Engineer: The binder covers a helical surface of DNA-directed RNA polymerase subunit Rpo4, from unclassified Theionarchaea, where charged and hydrophobic side chains mingle. It is an antibody Fv, numbered sequentially along each chain.

Target: MVGKRIRKREPLTLSEVKEILSSRRDIGELLYEQGIALDHARKFARLNLEDAQNLVKELTEAGVREDLACKLADIFPQSVQEIHMLFSKERFTADPKELEKIMAIIEKYGES

Starting design: VH: EVQLVQSGAEVKKPGESLKISCKGSGYSFTIYIIAWVRQMPGKGLEWMGMIFPLNSETRYSPSFQGQVTISADKSITTAYLQWSSLKASDTAMYYCARRGDGQIPAYAYWGQGTLVTVSS VL: DIVMTQTPLSSPVTLGQPASISCRSSQSLVDSDGDTRLSWLQQRPGQPPRLLIYKASNRYSGVPDRFSGSGAGTDFTLKISRVEAEDVGVYYCMQSLQLPRTFGGGTKVEIK

Predicted complex (target, then binder):
């Protein structure tokens, strides 16, 4: 057996967590923490998987750090003010024009 | 649209190796389990095993453990079912299937099937 | 392994009349969330299986409302309220509570 391997950590949306843990539960019992995470994701994921992934991709192409793009997809803000509050909490800076661009991208996914 | 497209029919002799494929498209391949299901001529459905492409974790039915190998190539969104040495009793239709989205713990998506015929 | 027992083996039905298919599992199919991990598949002649019902009673997208599932615990029923020519085929129950997944032996529905 080869020794310990370093694993890449990638941020996930709640929609992805929901699908991954639902699939993993098909293999066997979830760990306690995973069960809590699945329950949370089922309750709070706002976008379907495809839309969440597409939104994250567009946000990262627009310059948003991937972990913040995932949080935006999860929170699914309704205003520039909400985006600004998230970024301030995460110590990420974007000027007003960038915030408006980000909000415009998010709005494309809100029609349903 | 979620699609599972399987490789074409195979005619083989006992003792030959074989690898058949199931290409998934229209969805995030790595986060959904793909299962393989056998249907012998005129018979019912048998679950053979599965793979979770995210981490390559596999599980096999006891009836098929050691008889086949299930694998996946994430870069081309393809799952595989493989025999190192075919037997006449491996003659069957083989399907790949994917679970439904989210709350659907059932096989919602099916490939068209790959007919494998093993005869002298 | 969970044994799934289907009856009848064959169900010849007059067009427009109801059909009823029974499935019994060797143990309860209720998971830790309280969901019943029982599904019904239809296999028309020469075609792959098609999902009809999941969680014992939920119709999958695109399945006509003449198909209904019922039951709990270990005893399950698939009903076709008015059999149409396109309903000819073999019907399977499947459990997804544990690995390996297991199927019933199938019930052939045909027009007499």
């Amino acid at each position: 057996m080869v020794g310990k391997r370093i694993r890449k950590r990638e941020p996930l949306t709640l929609s992805e967590v929901k699908e991954i843990l639902s699939s993993r539960r098909d293999i066997g019992e979830l760990l306690y923490e995973q069960g809590i995470a699945l329950d949370h994701a089922r309750k709070f994921a706002r976008l379907n998987l495809e839309d969440a992934q597409n939104l994250v991709k567009e946000l990262t192409e627009a310059g948003v750090r991937e972990d913040l793009a995932c949080k935006l997809a999860d929170i699914f803000p309704q205003s520039v003010q909400e985006i600004h509050m998230l970024f301030s909490k995460e110590r990420f800076t974007a000027d007003p024009k960038e915030l408006e661009k980000i909000m415009a991208i998010i709005e494309k996914y809100g029609e349903s | 649209e979620v699609q599972l497209v399987q490789s074409g029919a195979e005619v083989k002799k006992p003792g030959e190796s074989l690898k058949i494929s199931c290409k998934g498209s229209g969805y995030s391949f790595t986060i959904y389990i793909i299962a393989w299901v056998r249907q012998m001529p005129g018979k019912g459905l048998e679950w053979m095993g599965m793979i979770f492409p995210l981490n390559s974790e596999t599980r096999y039915s006891p009836s098929f453990q050691g008889q086949v190998t299930i694998s996946a190539d994430k870069s081309i969104t393809t799952a595989y079912l493989q025999w190192s040495s075919l037997k006449a009793s491996d003659t069957a239709m083989y399907y790949c299937a994917r679970r439904g989205d989210g709350q659907i713990p059932a096989y919602a998506y099916w490939g068209q099937g790959t007919l494998v015929t093993v005869s002298s | 392994d969970i044994v799934m027992t289907q009856t009848p083996l064959s169900s010849p039905v007059t067009l427009g009349q109801p059909a009823s298919i029974s499935c019994r599992s060797s143990q309860s199919l209720v998971d830790s969330d309280g969901d019943t991990r029982l599904s019904w598949l239809q296999q028309r002649p020469g075609q792959p299986p098609r999902l009809l019902i999941y969680k014992a009673s939920n119709r999958y997208s695109g399945v006509p409302d003449r198909f209904s599932g019922s039951g709990a615990g270990t005893d399950f029923t698939l009903k076709i309220s008015r059999v149409e020519a396109e309903d000819v085929g073999v019907y399977y129950c499947m459990q997804s509570l544990q690995l390996p997944r297991t199927f019933g032996g199938g019930t052939k529905v045909e027009i007499k």

Analyst: That surface includes hydrophobic I20, I27 and L49, acidic E19 and D26, and basic R24, R25 and R42. Binder residues are labelled heavy or light; all others are the target's. Every structure and binding change here is computed, not measured.

Engineer: How does binding shift, if at all, with heavy Y32N, heavy G102F and light D33G?

Analyst: It is predicted to shift downward. The edits remove the heavy Y32 ring from E19 and L49, add bulk where the heavy G102 backbone bonds to E19, and delete light D33's salt bridges to R25 and R42. No reliable structure emerges to show which matters.

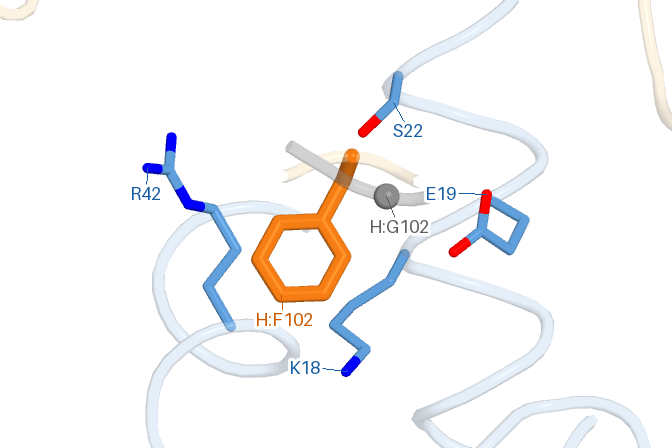
Heavy G102F, old side chain gray and new orange, with target K18, E19, S22 and R42 in blue. Each close-up shows one of several predicted models, with close polar atoms joined by dashes; only those that persist from model to model count as bonds in the text.

Engineer: Tell me if heavy Y32F, heavy F52R and light R37I compromise binding.

Analyst: Yes, predicted binding suffers severely. Heavy F52 originally rests against I20, S23, R24 and I27, while light R37 pairs with D26. The new arrangement is uncertain, but arginine may repel R24, and isoleucine cannot form a salt bridge.

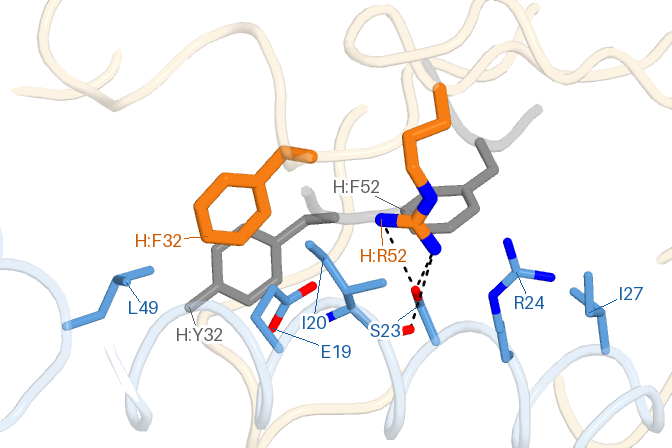
Heavy F52R and heavy Y32F with target E19, I20, R24, I27 and L49.

Engineer: Do heavy L54F and heavy R59F disrupt association?

Analyst: No, modelled association is essentially unaffected. Heavy F54 touches I20 as leucine does, while heavy F59 loses contact with I27. The starting sequence remains the working design.

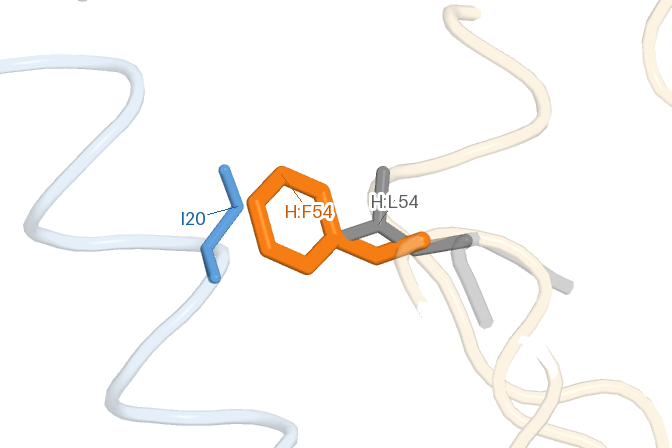
Heavy L54F with target I20.

Engineer: Where do heavy S28T and heavy M50L land relative to the working design?

Analyst: On par in the prediction, so neither is kept. Threonine's hydroxyl preserves the hydrogen bond to Q53. Leucine only grazes I27, where methionine fits closely.

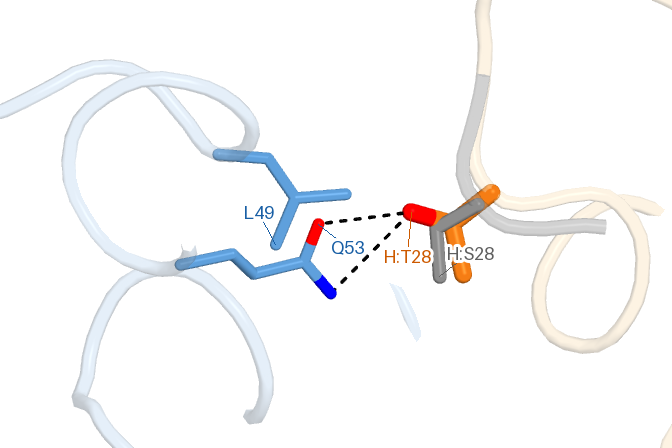
Heavy S28T with target L49 and Q53.

Engineer: Is binding stronger or weaker with heavy N55R, heavy D101Y and light D33T?

Analyst: Neither, as computed, so none is kept. An acid leaves the vicinity of E19, but the light-chain salt bridges to R25 and R42 disappear, and those effects may cancel. Heavy R55 finds no lasting partner.

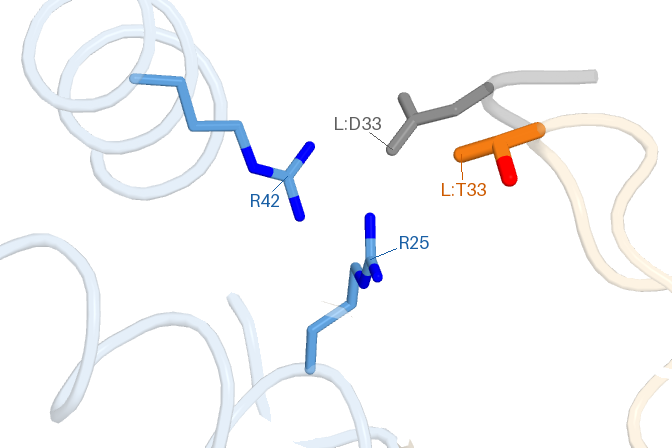
Light D33T with target R25 and R42.

Engineer: What consequence do heavy R59L and light L99M have?

Analyst: Essentially none for predicted binding, and the working design stands. Both positions loosen their hold on I27, suggesting some tolerance there.

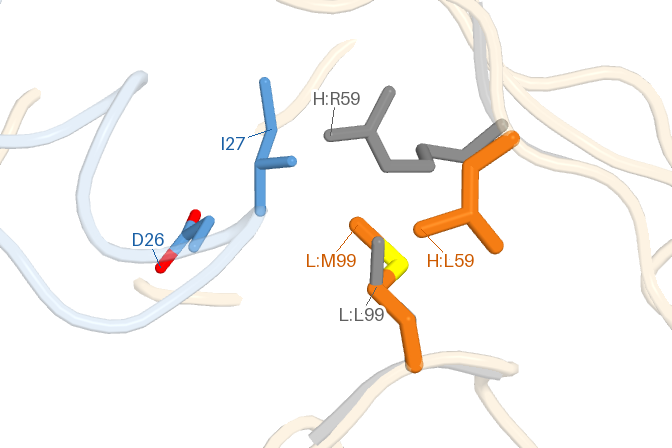
Light L99M and heavy R59L with target D26 and I27.

Engineer: How does binding shift with heavy M50Y and heavy E57M?

Analyst: Downward, in the prediction. Both original residues touch I27, and heavy E57 pairs with R24. Crowding by tyrosine or the lost charge could be responsible, but the new geometry is unresolved.

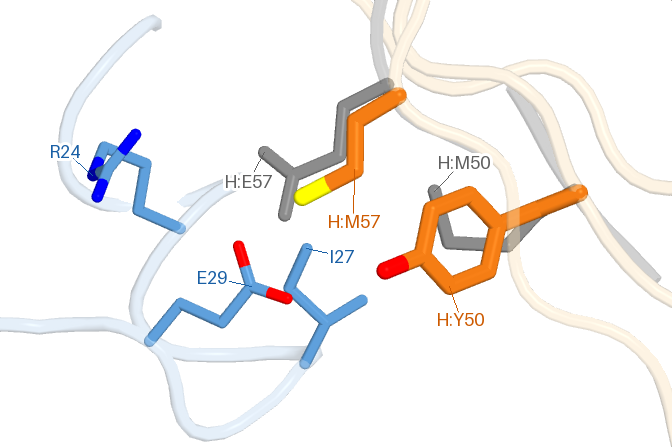
Heavy E57M and heavy M50Y with target R24, I27 and E29.

Engineer: Do heavy Y32W and heavy E57Y compromise binding?

Analyst: Yes, modelled binding falls sharply. Tryptophan may be too large for tyrosine's place against E19 and L49, and heavy Y57 lacks the charge to pair with R24. No dependable structure confirms either explanation.

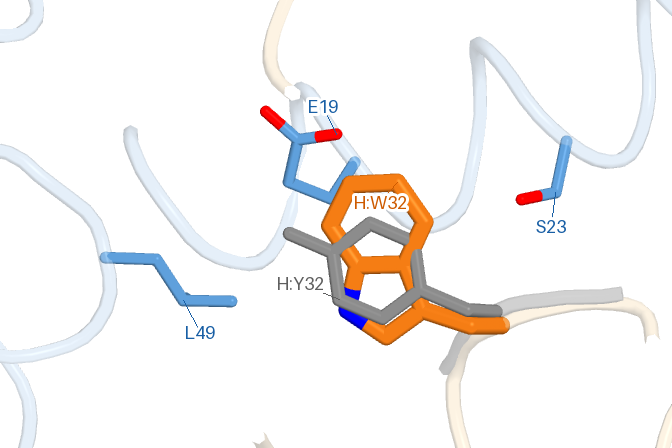
Heavy Y32W with target E19, S23 and L49.

Engineer: Do heavy D101N, heavy Q103D and light D33Y disrupt association?

Analyst: No, they are predicted to promote it, and all three enter the working design. Neutral heavy N101 plausibly relieves repulsion from E19, and heavy D103 pairs with R42 where glutamine has no steady partner. Light Y33 trades two salt bridges for packing across R25, L38, D39 and R42, and hydrogen-bonds to D39, which aspartate probably repels. The credit cannot be divided.

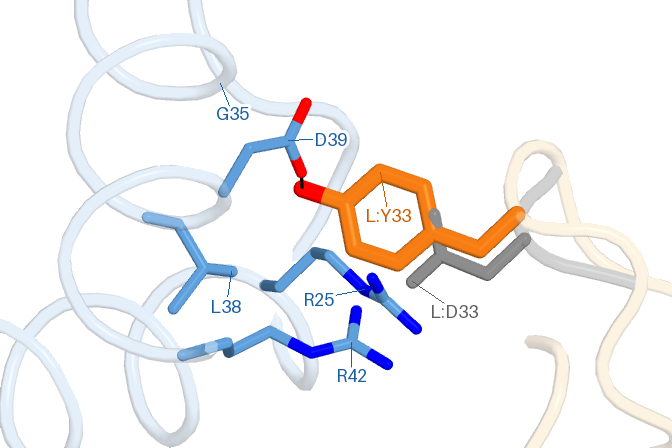
Light D33Y with target R25, L38, D39 and R42.

Engineer: Where do heavy Y32F and heavy N55D land?

Analyst: Above the working design in predicted binding, so both carry forward. Heavy F32 gives up the hydrogen bond to E19 but still lies against E19 and L49. Heavy D55 turns a glancing contact with R24 into a salt bridge, a plausible source of the gain.

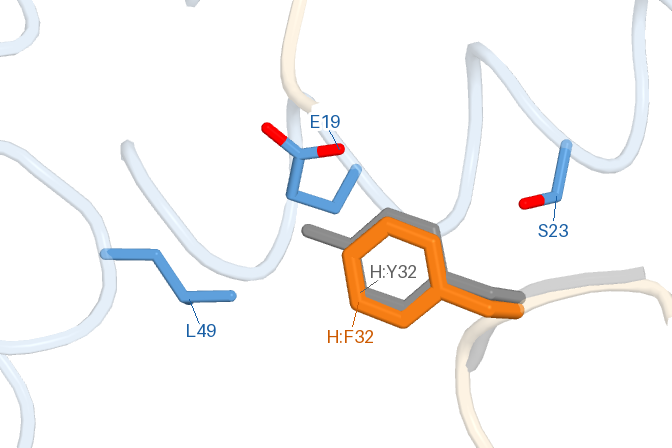
Heavy Y32F with target E19, S23 and L49.

Engineer: Is binding stronger or weaker with heavy G102S and light S96T?

Analyst: Stronger, as modelled, and both are kept. Heavy S102 retains the backbone bond to E19, adds a side-chain hydrogen bond to it, and touches K18. Heavy R99 gains bonds to E19 and S23, while heavy D103 switches from R42 to K18. Light position 96 has no steady contact either way, so the heavy edit seems the likelier cause.

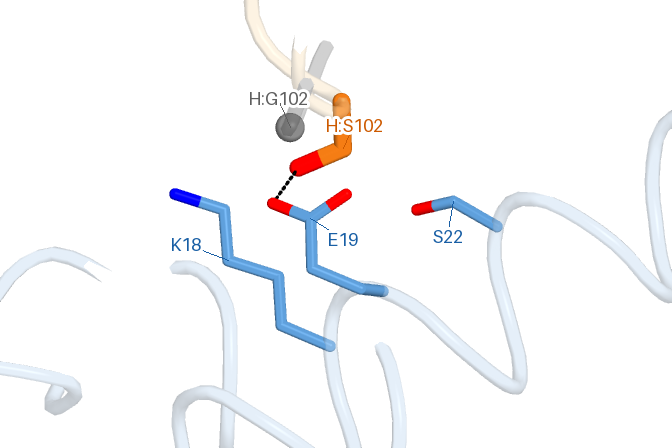
Heavy G102S with target K18, E19 and S22.

Engineer: What consequence do heavy S28G and light Y33H have?

Analyst: Predicted binding becomes much weaker. Glycine loses the hydrogen bond to Q53. The smaller histidine ring holds only R25, giving up L38, D39 and R42. Either loss could contribute.

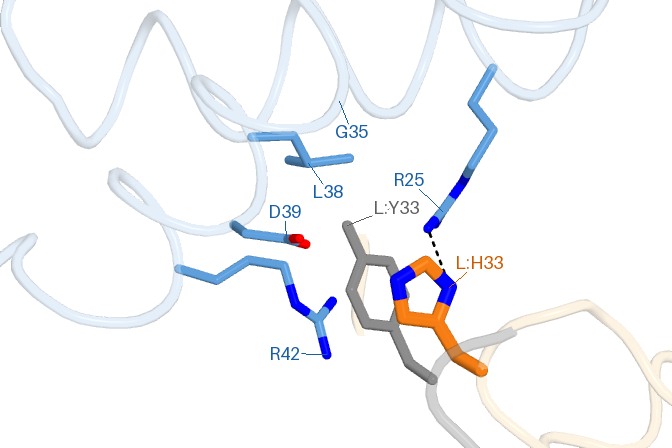
Light Y33H with target R25, L38, D39 and R42.

Engineer: How does binding shift with heavy F32S and heavy D55V?

Analyst: The computed shift is downward. Serine seems too small to cover E19 and L49 as phenylalanine does, and uncharged valine forfeits the R24 salt bridge.

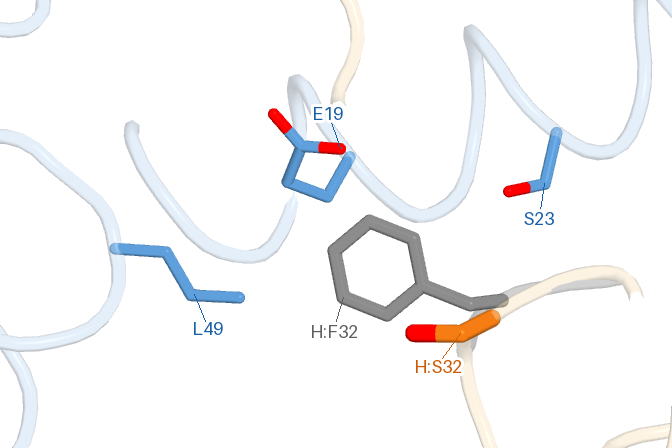
Heavy F32S with target E19, S23 and L49.

Engineer: Tell me if heavy N101R and light Y33D compromise binding.

Analyst: Yes, they are expected to. Heavy R101 gains contact with E19 and a salt bridge to E50, but heavy R99 loses its bonds to E19 and S23. Light D33 recovers its salt bridges while sacrificing the ring's packing and returning an acid beside D39. New charge pairs apparently fail to repay what they displace.

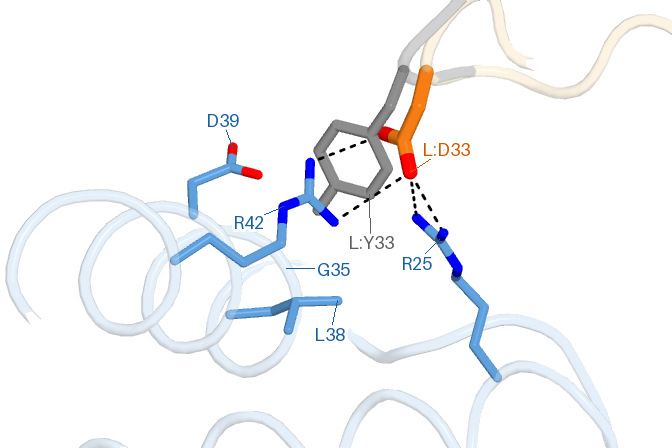
Light Y33D with target R25, L38, D39 and R42.

Engineer: Do heavy E57W and heavy D103Q disrupt association?

Analyst: Yes, modelled association is badly disrupted. Tryptophan keeps the I27 contact and adds E29, but glutamine loses the K18 salt bridge, and heavy R99 loses its bonds to E19. Those polar losses may outweigh the added packing.

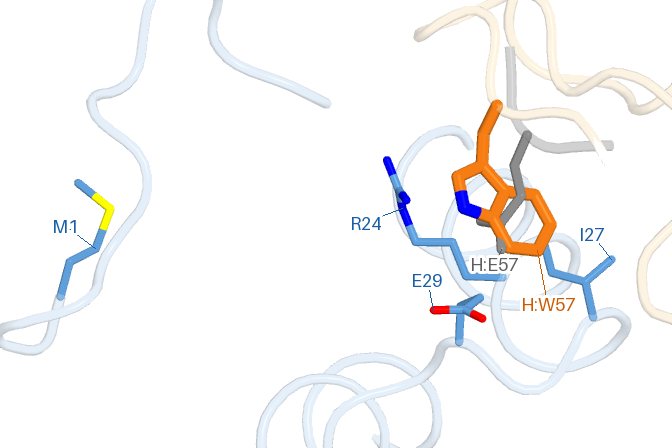
Heavy E57W with target R24, I27 and E29.

Engineer: Where do heavy D55Y and light Y33E land?

Analyst: Below the working design, by prediction. Heavy Y55 exchanges the R24 salt bridge for contact with I20. Light E33 pairs with R25 and R42 but lacks tyrosine's broad coverage, and heavy F52 and heavy E57 slip off I27.

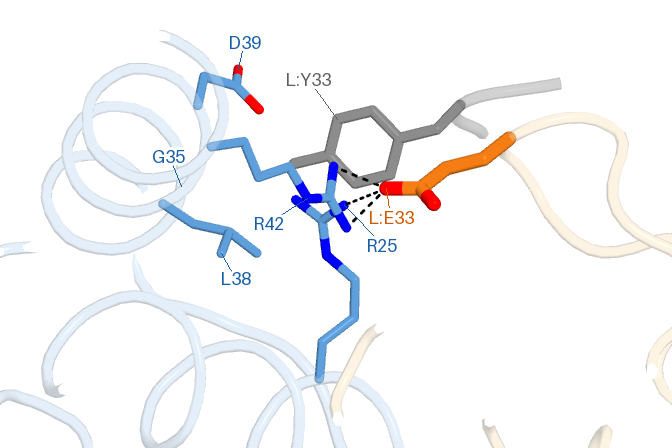
Light Y33E with target R25, L38, D39 and R42.

Engineer: Is binding stronger or weaker with heavy E57A and heavy D103W?

Analyst: Far weaker, as computed. Alanine still touches I27, but tryptophan merely brushes K18, and light Y33 loses L38. The broken K18 salt bridge is again a suspect, though no round separates it from an edit at heavy 57.

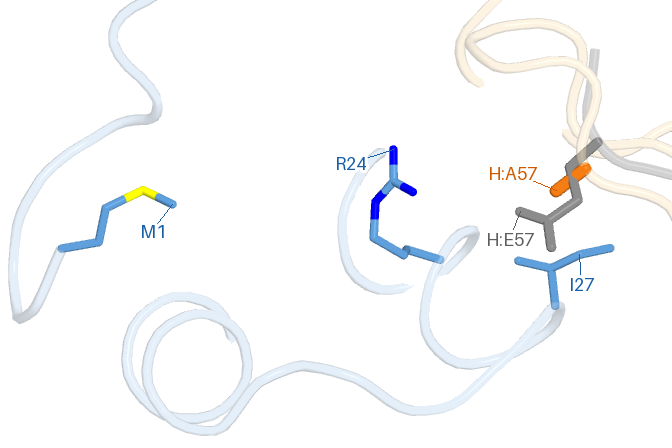
Heavy E57A with target M1, R24 and I27.

Engineer: Which design comes out best?

Analyst: The one carrying heavy Y32F, N55D, D101N, G102S and Q103D, with light D33Y and S96T. It is predicted to bind far better than the start, with moderate confidence in the modelled interface.

Final design: VH: EVQLVQSGAEVKKPGESLKISCKGSGYSFTIFIIAWVRQMPGKGLEWMGMIFPLDSETRYSPSFQGQVTISADKSITTAYLQWSSLKASDTAMYYCARRGNSDIPAYAYWGQGTLVTVSS VL: DIVMTQTPLSSPVTLGQPASISCRSSQSLVDSYGDTRLSWLQQRPGQPPRLLIYKASNRYSGVPDRFSGSGAGTDFTLKISRVEAEDVGVYYCMQTLQLPRTFGGGTKVEIK

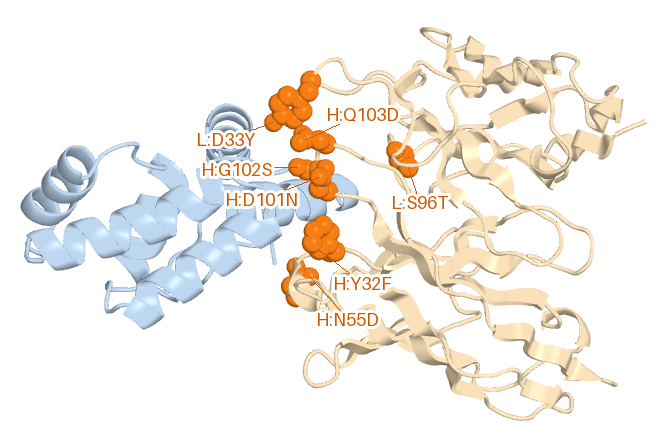
The final complex, target pale blue and binder pale orange, with side chains that differ from the start as orange spheres.

Engineer: What does this target want from a binder?

Analyst: The predictions favor keeping heavy I31, heavy I33 and heavy F52 over the patch formed by I20, S23 and I27, with heavy R99, light R37 and light R101 pairing with D26. Around that center, they favor phenylalanine at heavy 32, tyrosine at light 33, and acids at heavy 55 and heavy 103 facing R24 and K18. Near E19, they favor a neutral residue at heavy 101 and a small hydrogen-bond donor at heavy 102.

They disfavor small residues or tryptophan at heavy 32, arginine at heavy 52, and replacing light Y33 or the acids at heavy 55, 57 and 103. Because every round combines edits, each preference is an inference.